# Side-chain changes in a minibinder against Csm2

An alanine, its side chain only a methyl group, sits among tyrosines and charged residues on a helix of Csm2, a bacterial type III-A CRISPR-associated protein. A 91-residue minibinder was modelled against this site. All structures and outcomes here were computed, and no binding was measured.

Target: MSAKKENKQQGEKKCDRNKFYKEMRDLSLKPTDSAYPDFLLVQTEDFVKDWLNRMTKTQMRNVFELIKDCNSLQDVNMTKPKLIYTAGRLSGEAKNFLLALSKLVTNVENEEDMGALKKFIETVLAYHKYYALN

Starting binder: HKKKKELEKELKKLSKKYKKYRKKLYKAEDKFFKVIRLLNKDDDNNDDDDKDDKKLFKEFRKAKKKLIKEYKKYRKVEKELKKLEKKLKDD

Predicted complex (target, then binder):
Amino acid sequence: MSAKKENKQQGEKKCDRNKFYKEMRDLSLKPTDSAYPDFLLVQTEDFVKDWLNRMTKTQMRNVFELIKDCNSLQDVNMTKPKLIYTAGRLSGEAKNFLLALSKLVTNVENEEDMGALKKFIETVLAYHKYYALN
Amino acid sequence: HKKKKELEKELKKLSKKYKKYRKKLYKAEDKFFKVIRLLNKDDDNNDDDDKDDKKLFKEFRKAKKKLIKEYKKYRKVEKELKKLEKKLKDD
């Protein structure tokens, strides 16, 4: 037994995923809004660690690439049906995350918001790479 | 009247502090996302970057910690500034 991984995960220690999704769908994408920095730096890490660690690297990369390539508000608007379609082919928490993300993209009203959306998904991808085992 | 002038002087001083911490916050944010973009580079299976990944993860944790610290400083000053601005406006 060489693993010293204390997966000391308490049931209550897990991020409340329903609360996370509610806040995610209502999230202001403005960097100076207090909800955005706390959400991005603390809550999102806990969520990815607790709930997205079994989402595959390929699944996460595909979602990131979809949003990274947006250059206009029309591009962002078109990500919603693509996310819903992709979510329909997934199960478990990966599906729930993509459906929540499809709601978040509707909060983008300008280029600043689009930049914040990209920063959000970049951060999720990095957390996923850090916490996902494969 | 003299109290109002003293509060306006305090507001000016606090506004300078706010701009300073805002600049530090954006600098920490830029560093954080620079590290994230290095972490997020496309991985080939033939890429033997295990040691580089560990170094980048360490830098990621450090940059995140710094960003949280600078955000807390910025937020505290922002709250103080808003309180003072409201106080001057209510008078």

Each step mutated the running best, initially the starting binder, and was compared with it.

## Around target Ala126 and Leu41

In step 1, Glu29His ranked about level with the start and was not kept. On the binder's first helix, a salt bridge to target Lys119 gave way to packing against that lysine, suggesting the charge pair was dispensable.

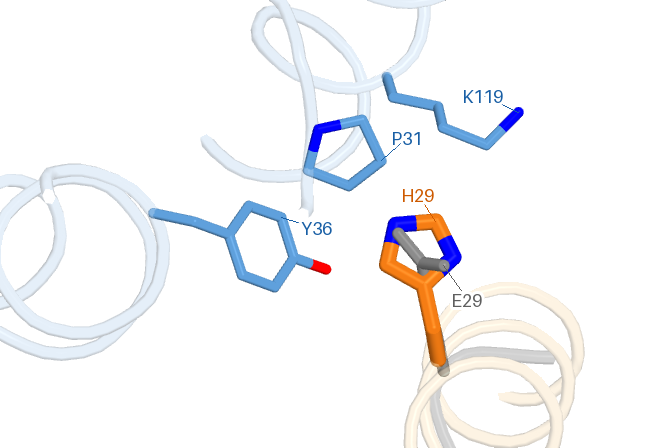
Glu29His near target Tyr36 and Lys119, with the old side chain gray, the new one orange and target residues blue. Each close-up shows one of several predicted models, with close polar atoms joined by dashes; only those that persist from model to model count as bonds in the text.

Step 2, Ile36Tyr, scored far below the start. This first-helix isoleucine had rested against target Glu122, Thr123 and Ala126, whereas the tyrosine variant could not be placed reliably on the target. The ring was probably too bulky for the space.

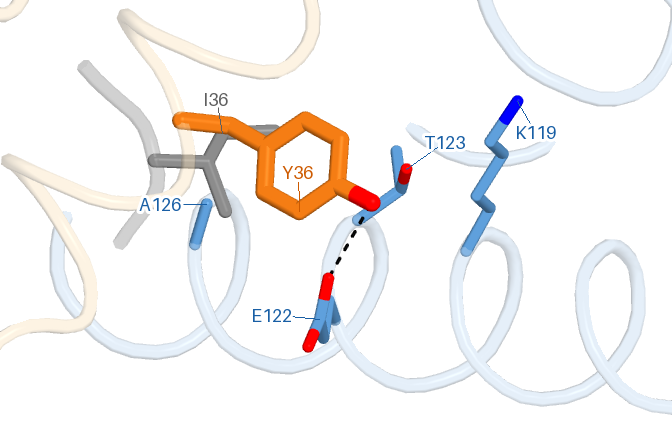
Ile36Tyr with target Glu122, Thr123 and Ala126.

Leu67Glu, on the second helix, was predicted in step 3 to be harmless, though it was not adopted. Glutamate lay against target Leu41 as leucine had, perhaps using its methylene groups, and binder Phe33 gained contact with target Leu40.

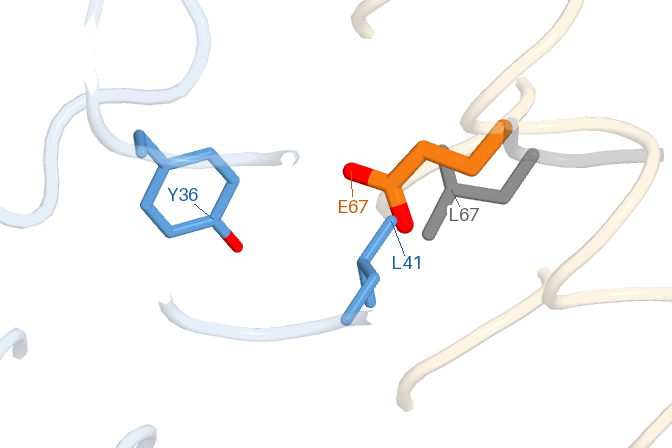
Leu67Glu beside target Tyr36 and Leu41.

Step 4 combined Ile36Tyr/Arg75Leu and ranked far worse. No dependable arrangement of the complex emerged. Arg75, on the second helix, had touched target Ser34, but Tyr36 alone had already caused a similar drop, so the leucine could not be judged.

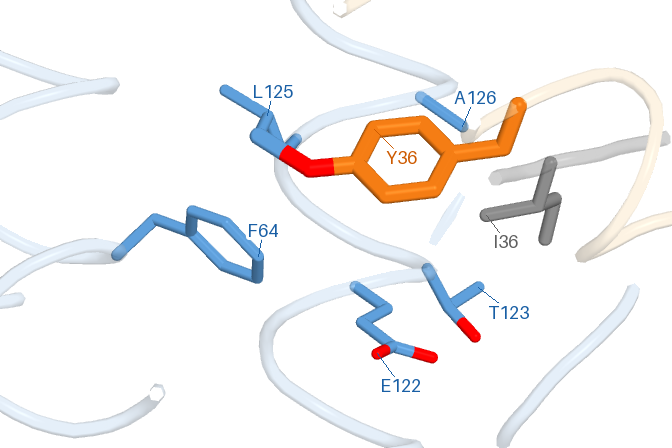
Ile36Tyr with target Glu122, Thr123, Leu125 and Ala126.

With Asn40Ser/Arg75Ala, step 5 scored below the start. First-helix Asn40 had hydrogen-bonded to the backbone of target Glu122 and Ala126. The shorter serine lost those bonds, while keeping a backbone bond to target Arg61 and packing against target Leu125. Ala75 no longer reached target Ser34. Either truncation could have been responsible.

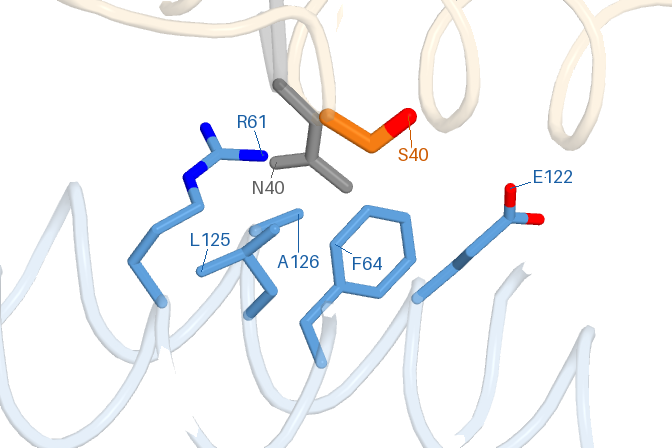
Asn40Ser near target Arg61, Glu122, Leu125 and Ala126.

## The target's tyrosines and the Pro37 patch

Step 6, Arg61Phe, ranked better and became the running best. This second-helix arginine had formed a salt bridge with target Glu45, hydrogen-bonded to target Tyr131 and lain against target Tyr130. Phenylalanine retained only the Tyr130 contact. A rigid aromatic ring apparently suited that surface better than a flexible charged chain, even without the polar bonds.

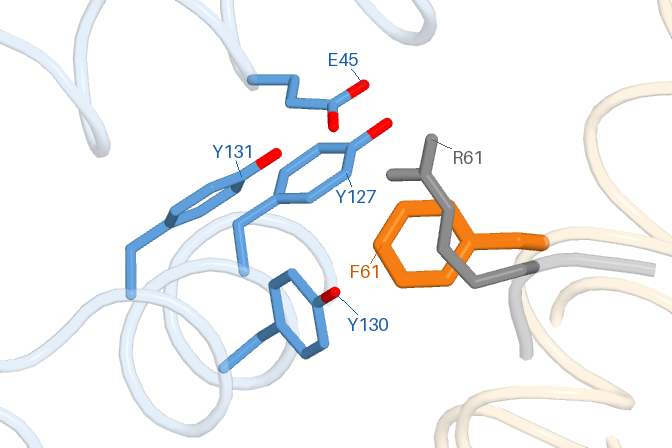
Arg61Phe with target Glu45, Tyr127, Tyr130 and Tyr131.

In step 7, Glu29Leu/Phe60Arg was predicted to be very harmful. Leu29 gave up glutamate's bonds to target Tyr36 and Lys119 and only grazed target Pro37 and Leu41. On the second helix, Phe60 had covered target Ala126 and Tyr127. Arginine kept Tyr127 and paired with target Glu45, but left Ala126, while binder Asp53 and Phe57 lost target Lys129. Placing a charge on this nonpolar patch was a plausible cause, although neither mutation was tested alone.

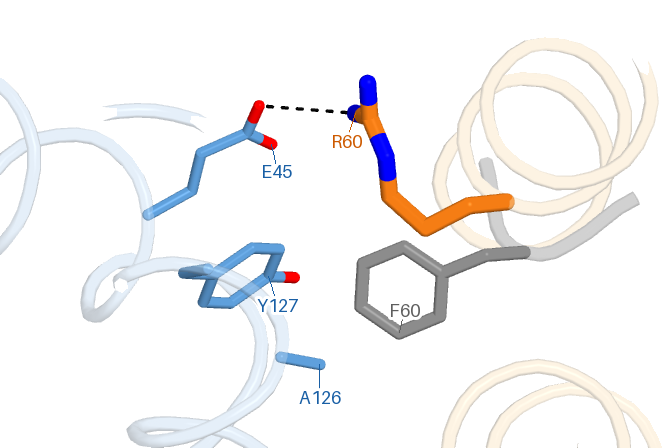
Phe60Arg with target Glu45, Ala126 and Tyr127.

Step 8, Asp48Lys/Leu67Phe, scored above the running best and replaced it. Loop residue 48 had no lasting target contact in either form. Phe67 spanned target Pro37 as well as Leu41, and binder Arg22 and Tyr26 newly engaged target Asp33, while the salt bridges from binder Glu29 and Asp53 disappeared. Broader nonpolar coverage may have helped, but the ring's effect was not separated from the loop's charge reversal.

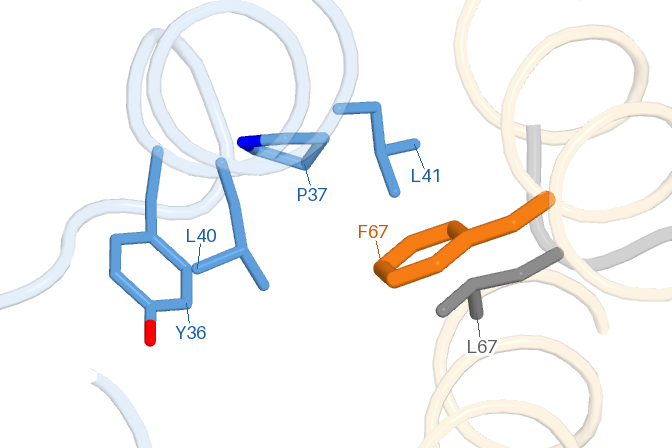
Leu67Phe with target Tyr36, Pro37, Leu40 and Leu41.

Phe60Leu ranked worse in step 9. Leucine lost target Ala126 and only brushed Tyr127, suggesting that hydrophobicity without the ring's reach was insufficient. Binder Arg22 and Tyr26 also let go of target Asp33.

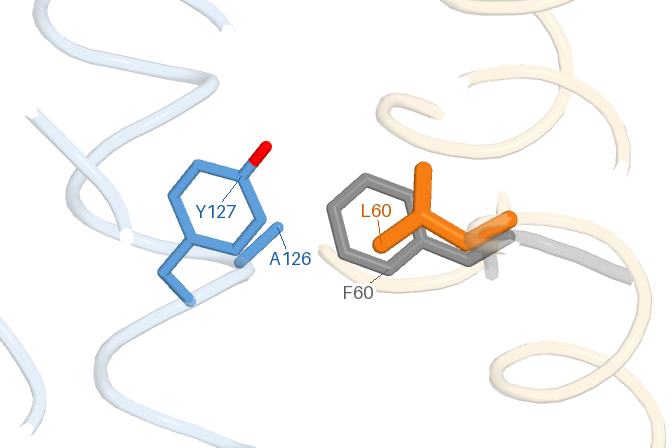
Phe60Leu beside target Ala126 and Tyr127.

## The target loop at Asp33 and Ser34

Step 10, Tyr74Phe, was predicted to be harmful. Without its hydroxyl, this second-helix ring moved from target Asp33 to Thr32, and the Arg22 and Tyr26 contacts with Asp33 vanished. The hydroxyl may have suited the polar loop, although no hydrogen bond from it was seen.

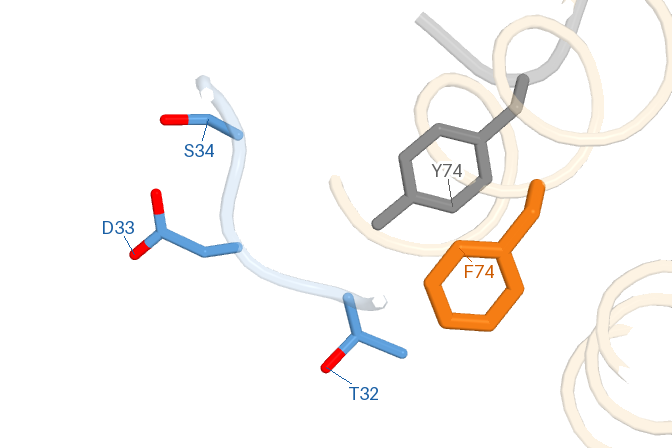
Tyr74Phe with target Thr32, Asp33 and Ser34.

Arg75Gln scored below the running best in step 11. Arginine had packed against target Ser34 and hydrogen-bonded to its backbone. The shorter, neutral glutamine hardly reached it, and the Arg22 and Tyr26 contacts were lost again. Arginine's length and hydrogen-bond donors probably helped hold this loop.

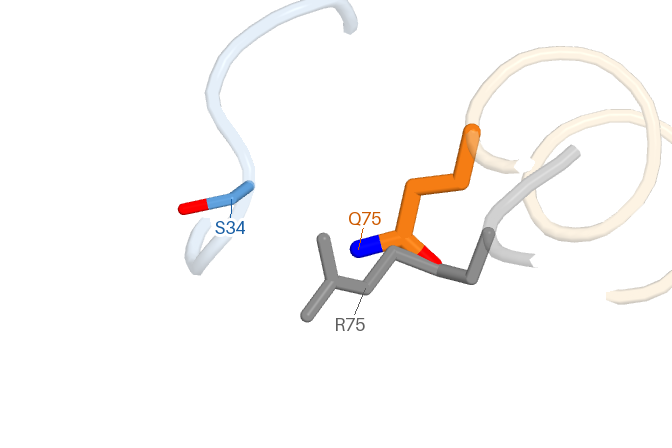
Arg75Gln beside target Ser34.

## The helical face from target Lys119 to Tyr130

In step 12, Phe60Met ranked worse. Methionine maintained contact with target Tyr127 but not Ala126, and Arg22 and Tyr26 left target Asp33. Every replacement at position 60 had lost Ala126, suggesting that a broad, flat ring was needed to cover both residues.

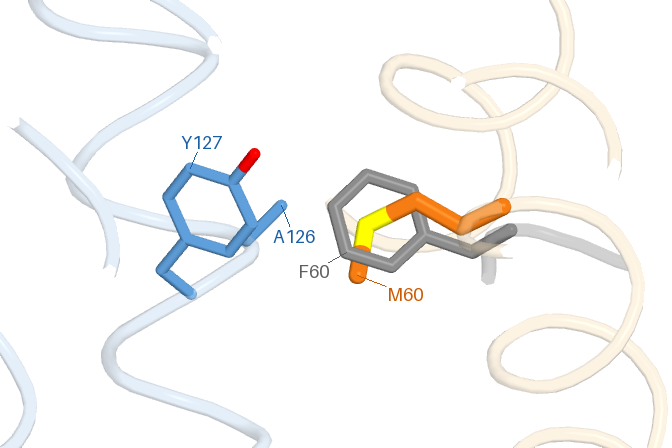
Phe60Met beside target Ala126 and Tyr127.

Step 13, Phe33Leu, scored below the running best. The first-helix phenylalanine had touched target Leu40, Lys119 and Glu122, but leucine reached only Lys119. Neighbouring binder Phe32 also lost Leu40. The smaller side chain probably left this region underpacked.

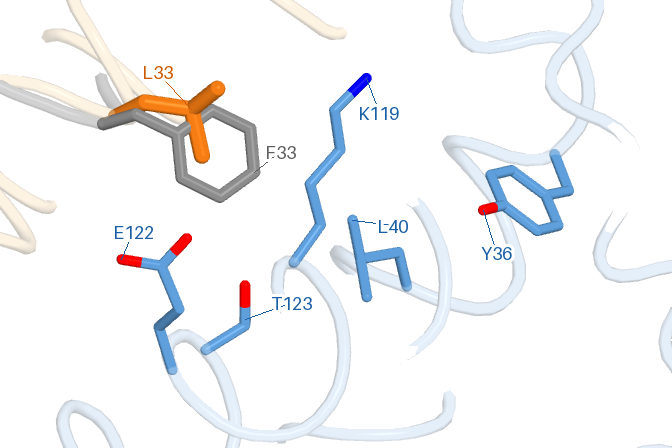
Phe33Leu with target Leu40, Lys119 and Glu122.

## The edges of the interface

Glu6Arg/Tyr74Phe was predicted to be harmful in step 14. First-helix residue 6 made no stable target contact before or after. Phe74 lost target Asp33 without finding another partner, and Arg22 and Tyr26 disengaged too. Tyr74Phe alone had also ranked worse, so it could account for the result.

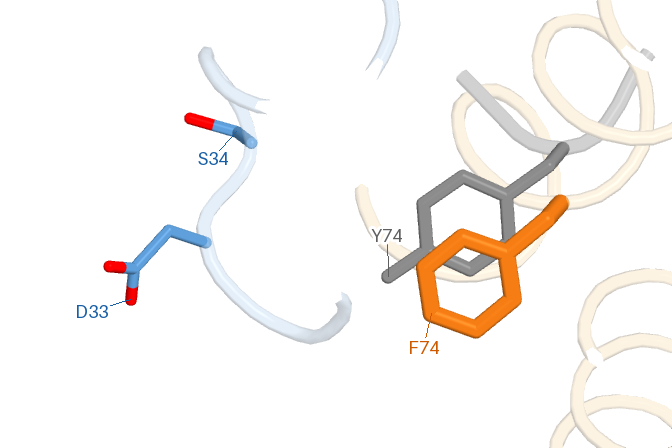
Tyr74Phe near target Asp33 and Ser34.

Step 15, Phe57Trp, ranked worse. On the second helix, tryptophan preserved the packing against target Lys129 and Tyr130 and added Ala126, so its own contacts did not explain the decline. The larger ring may have shifted the binder, since Arg22 and Tyr26 lost target Asp33.

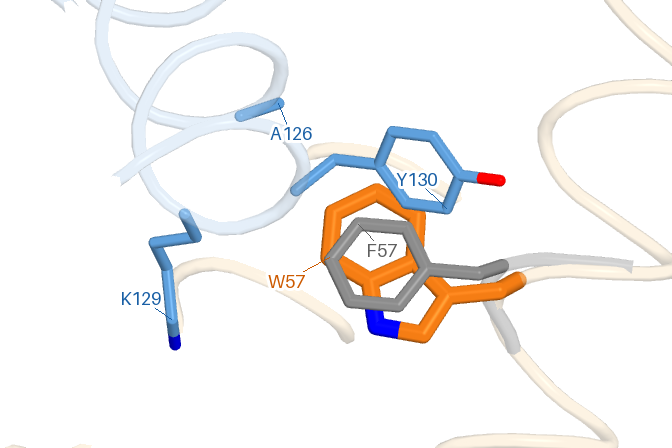
Phe57Trp with target Ala126, Lys129 and Tyr130.

In step 16, Arg22Lys scored below the running best. Although still positive, this first-helix residue no longer formed a salt bridge with target Asp33. Binder Tyr26 lost Asp33 as well, and binder Phe32 lost target Leu40. Arginine's longer, forked side chain may have been better at reaching the carboxylate.

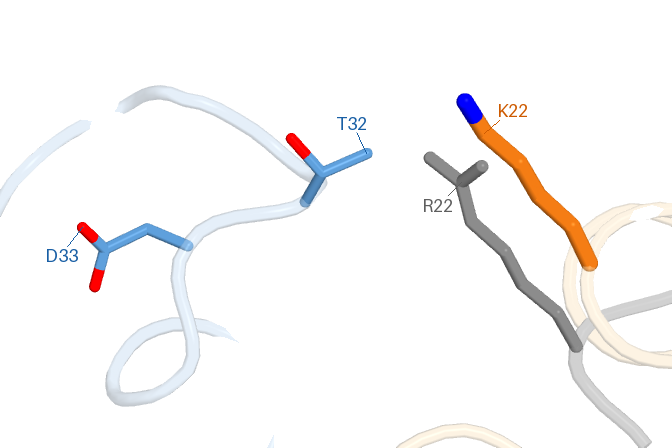
Arg22Lys near target Thr32 and Asp33.

Phe32Ile was predicted to be harmless in step 17, and the running best stayed unchanged. The first-helix ring had touched target Leu40, Leu41 and Thr123, whereas isoleucine kept only Leu41. Arg22 and Tyr26 lost target Asp33, but binder Leu25 and Tyr26 gained packing on target Pro31, which may have compensated. Losing those Asp33 contacts therefore did not always lower the rank.

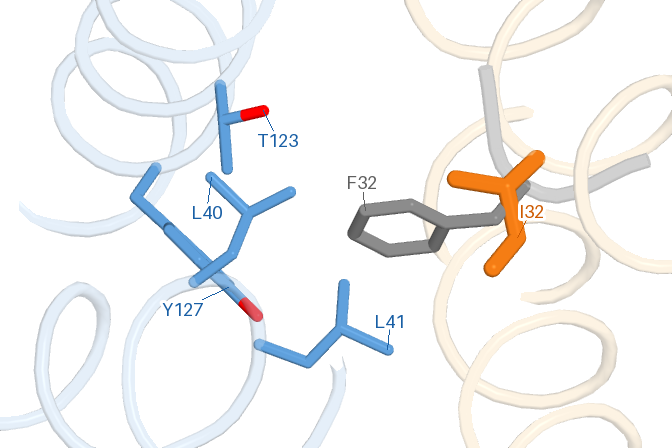
Phe32Ile with target Leu40, Leu41, Thr123 and Tyr127.

## What Csm2 wants from a binder

The best design, from step 8, carried Asp48Lys/Arg61Phe/Leu67Phe. It ranked far better than the start, and its interface was predicted with confidence.

Final binder: HKKKKELEKELKKLSKKYKKYRKKLYKAEDKFFKVIRLLNKDDDNNDKDDKDDKKLFKEFFKAKKKFIKEYKKYRKVEKELKKLEKKLKDD

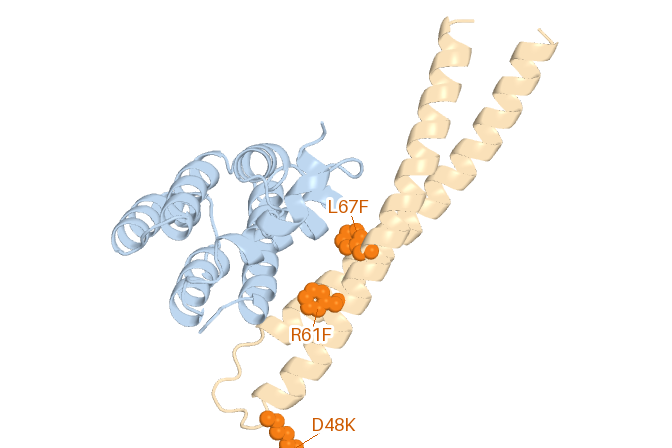
The final complex, with the target pale blue, the binder pale orange and side chains that differ from the start as orange spheres.

The predictions favored a nonpolar, largely aromatic core. On the binder, Ile36 and Phe60 met target Ala126, Phe57 and Phe61 lay against target Tyr130, and Phe33 reached target Leu40, Lys119 and Glu122. Phe67 covered target Pro37 and Leu41, although its benefit was seen only together with Lys48. Binder positions 29 and 32 were more tolerant, accepting histidine and isoleucine respectively.

Around that core, the models favored polar side chains with sufficient reach: binder Arg22 and Tyr74 at target Asp33, and Arg75 at target Ser34. Less certainly, they favored Asn40 for bonding to the backbone of the target helix.

The predictions argued against enlarging binder position 36 to tyrosine or 57 to tryptophan, removing the rings at 33 or 60, removing the hydroxyl at 74, and shortening the arginines at 22 or 75. Fitting the shape of the surface appeared to matter more than adding salt bridges.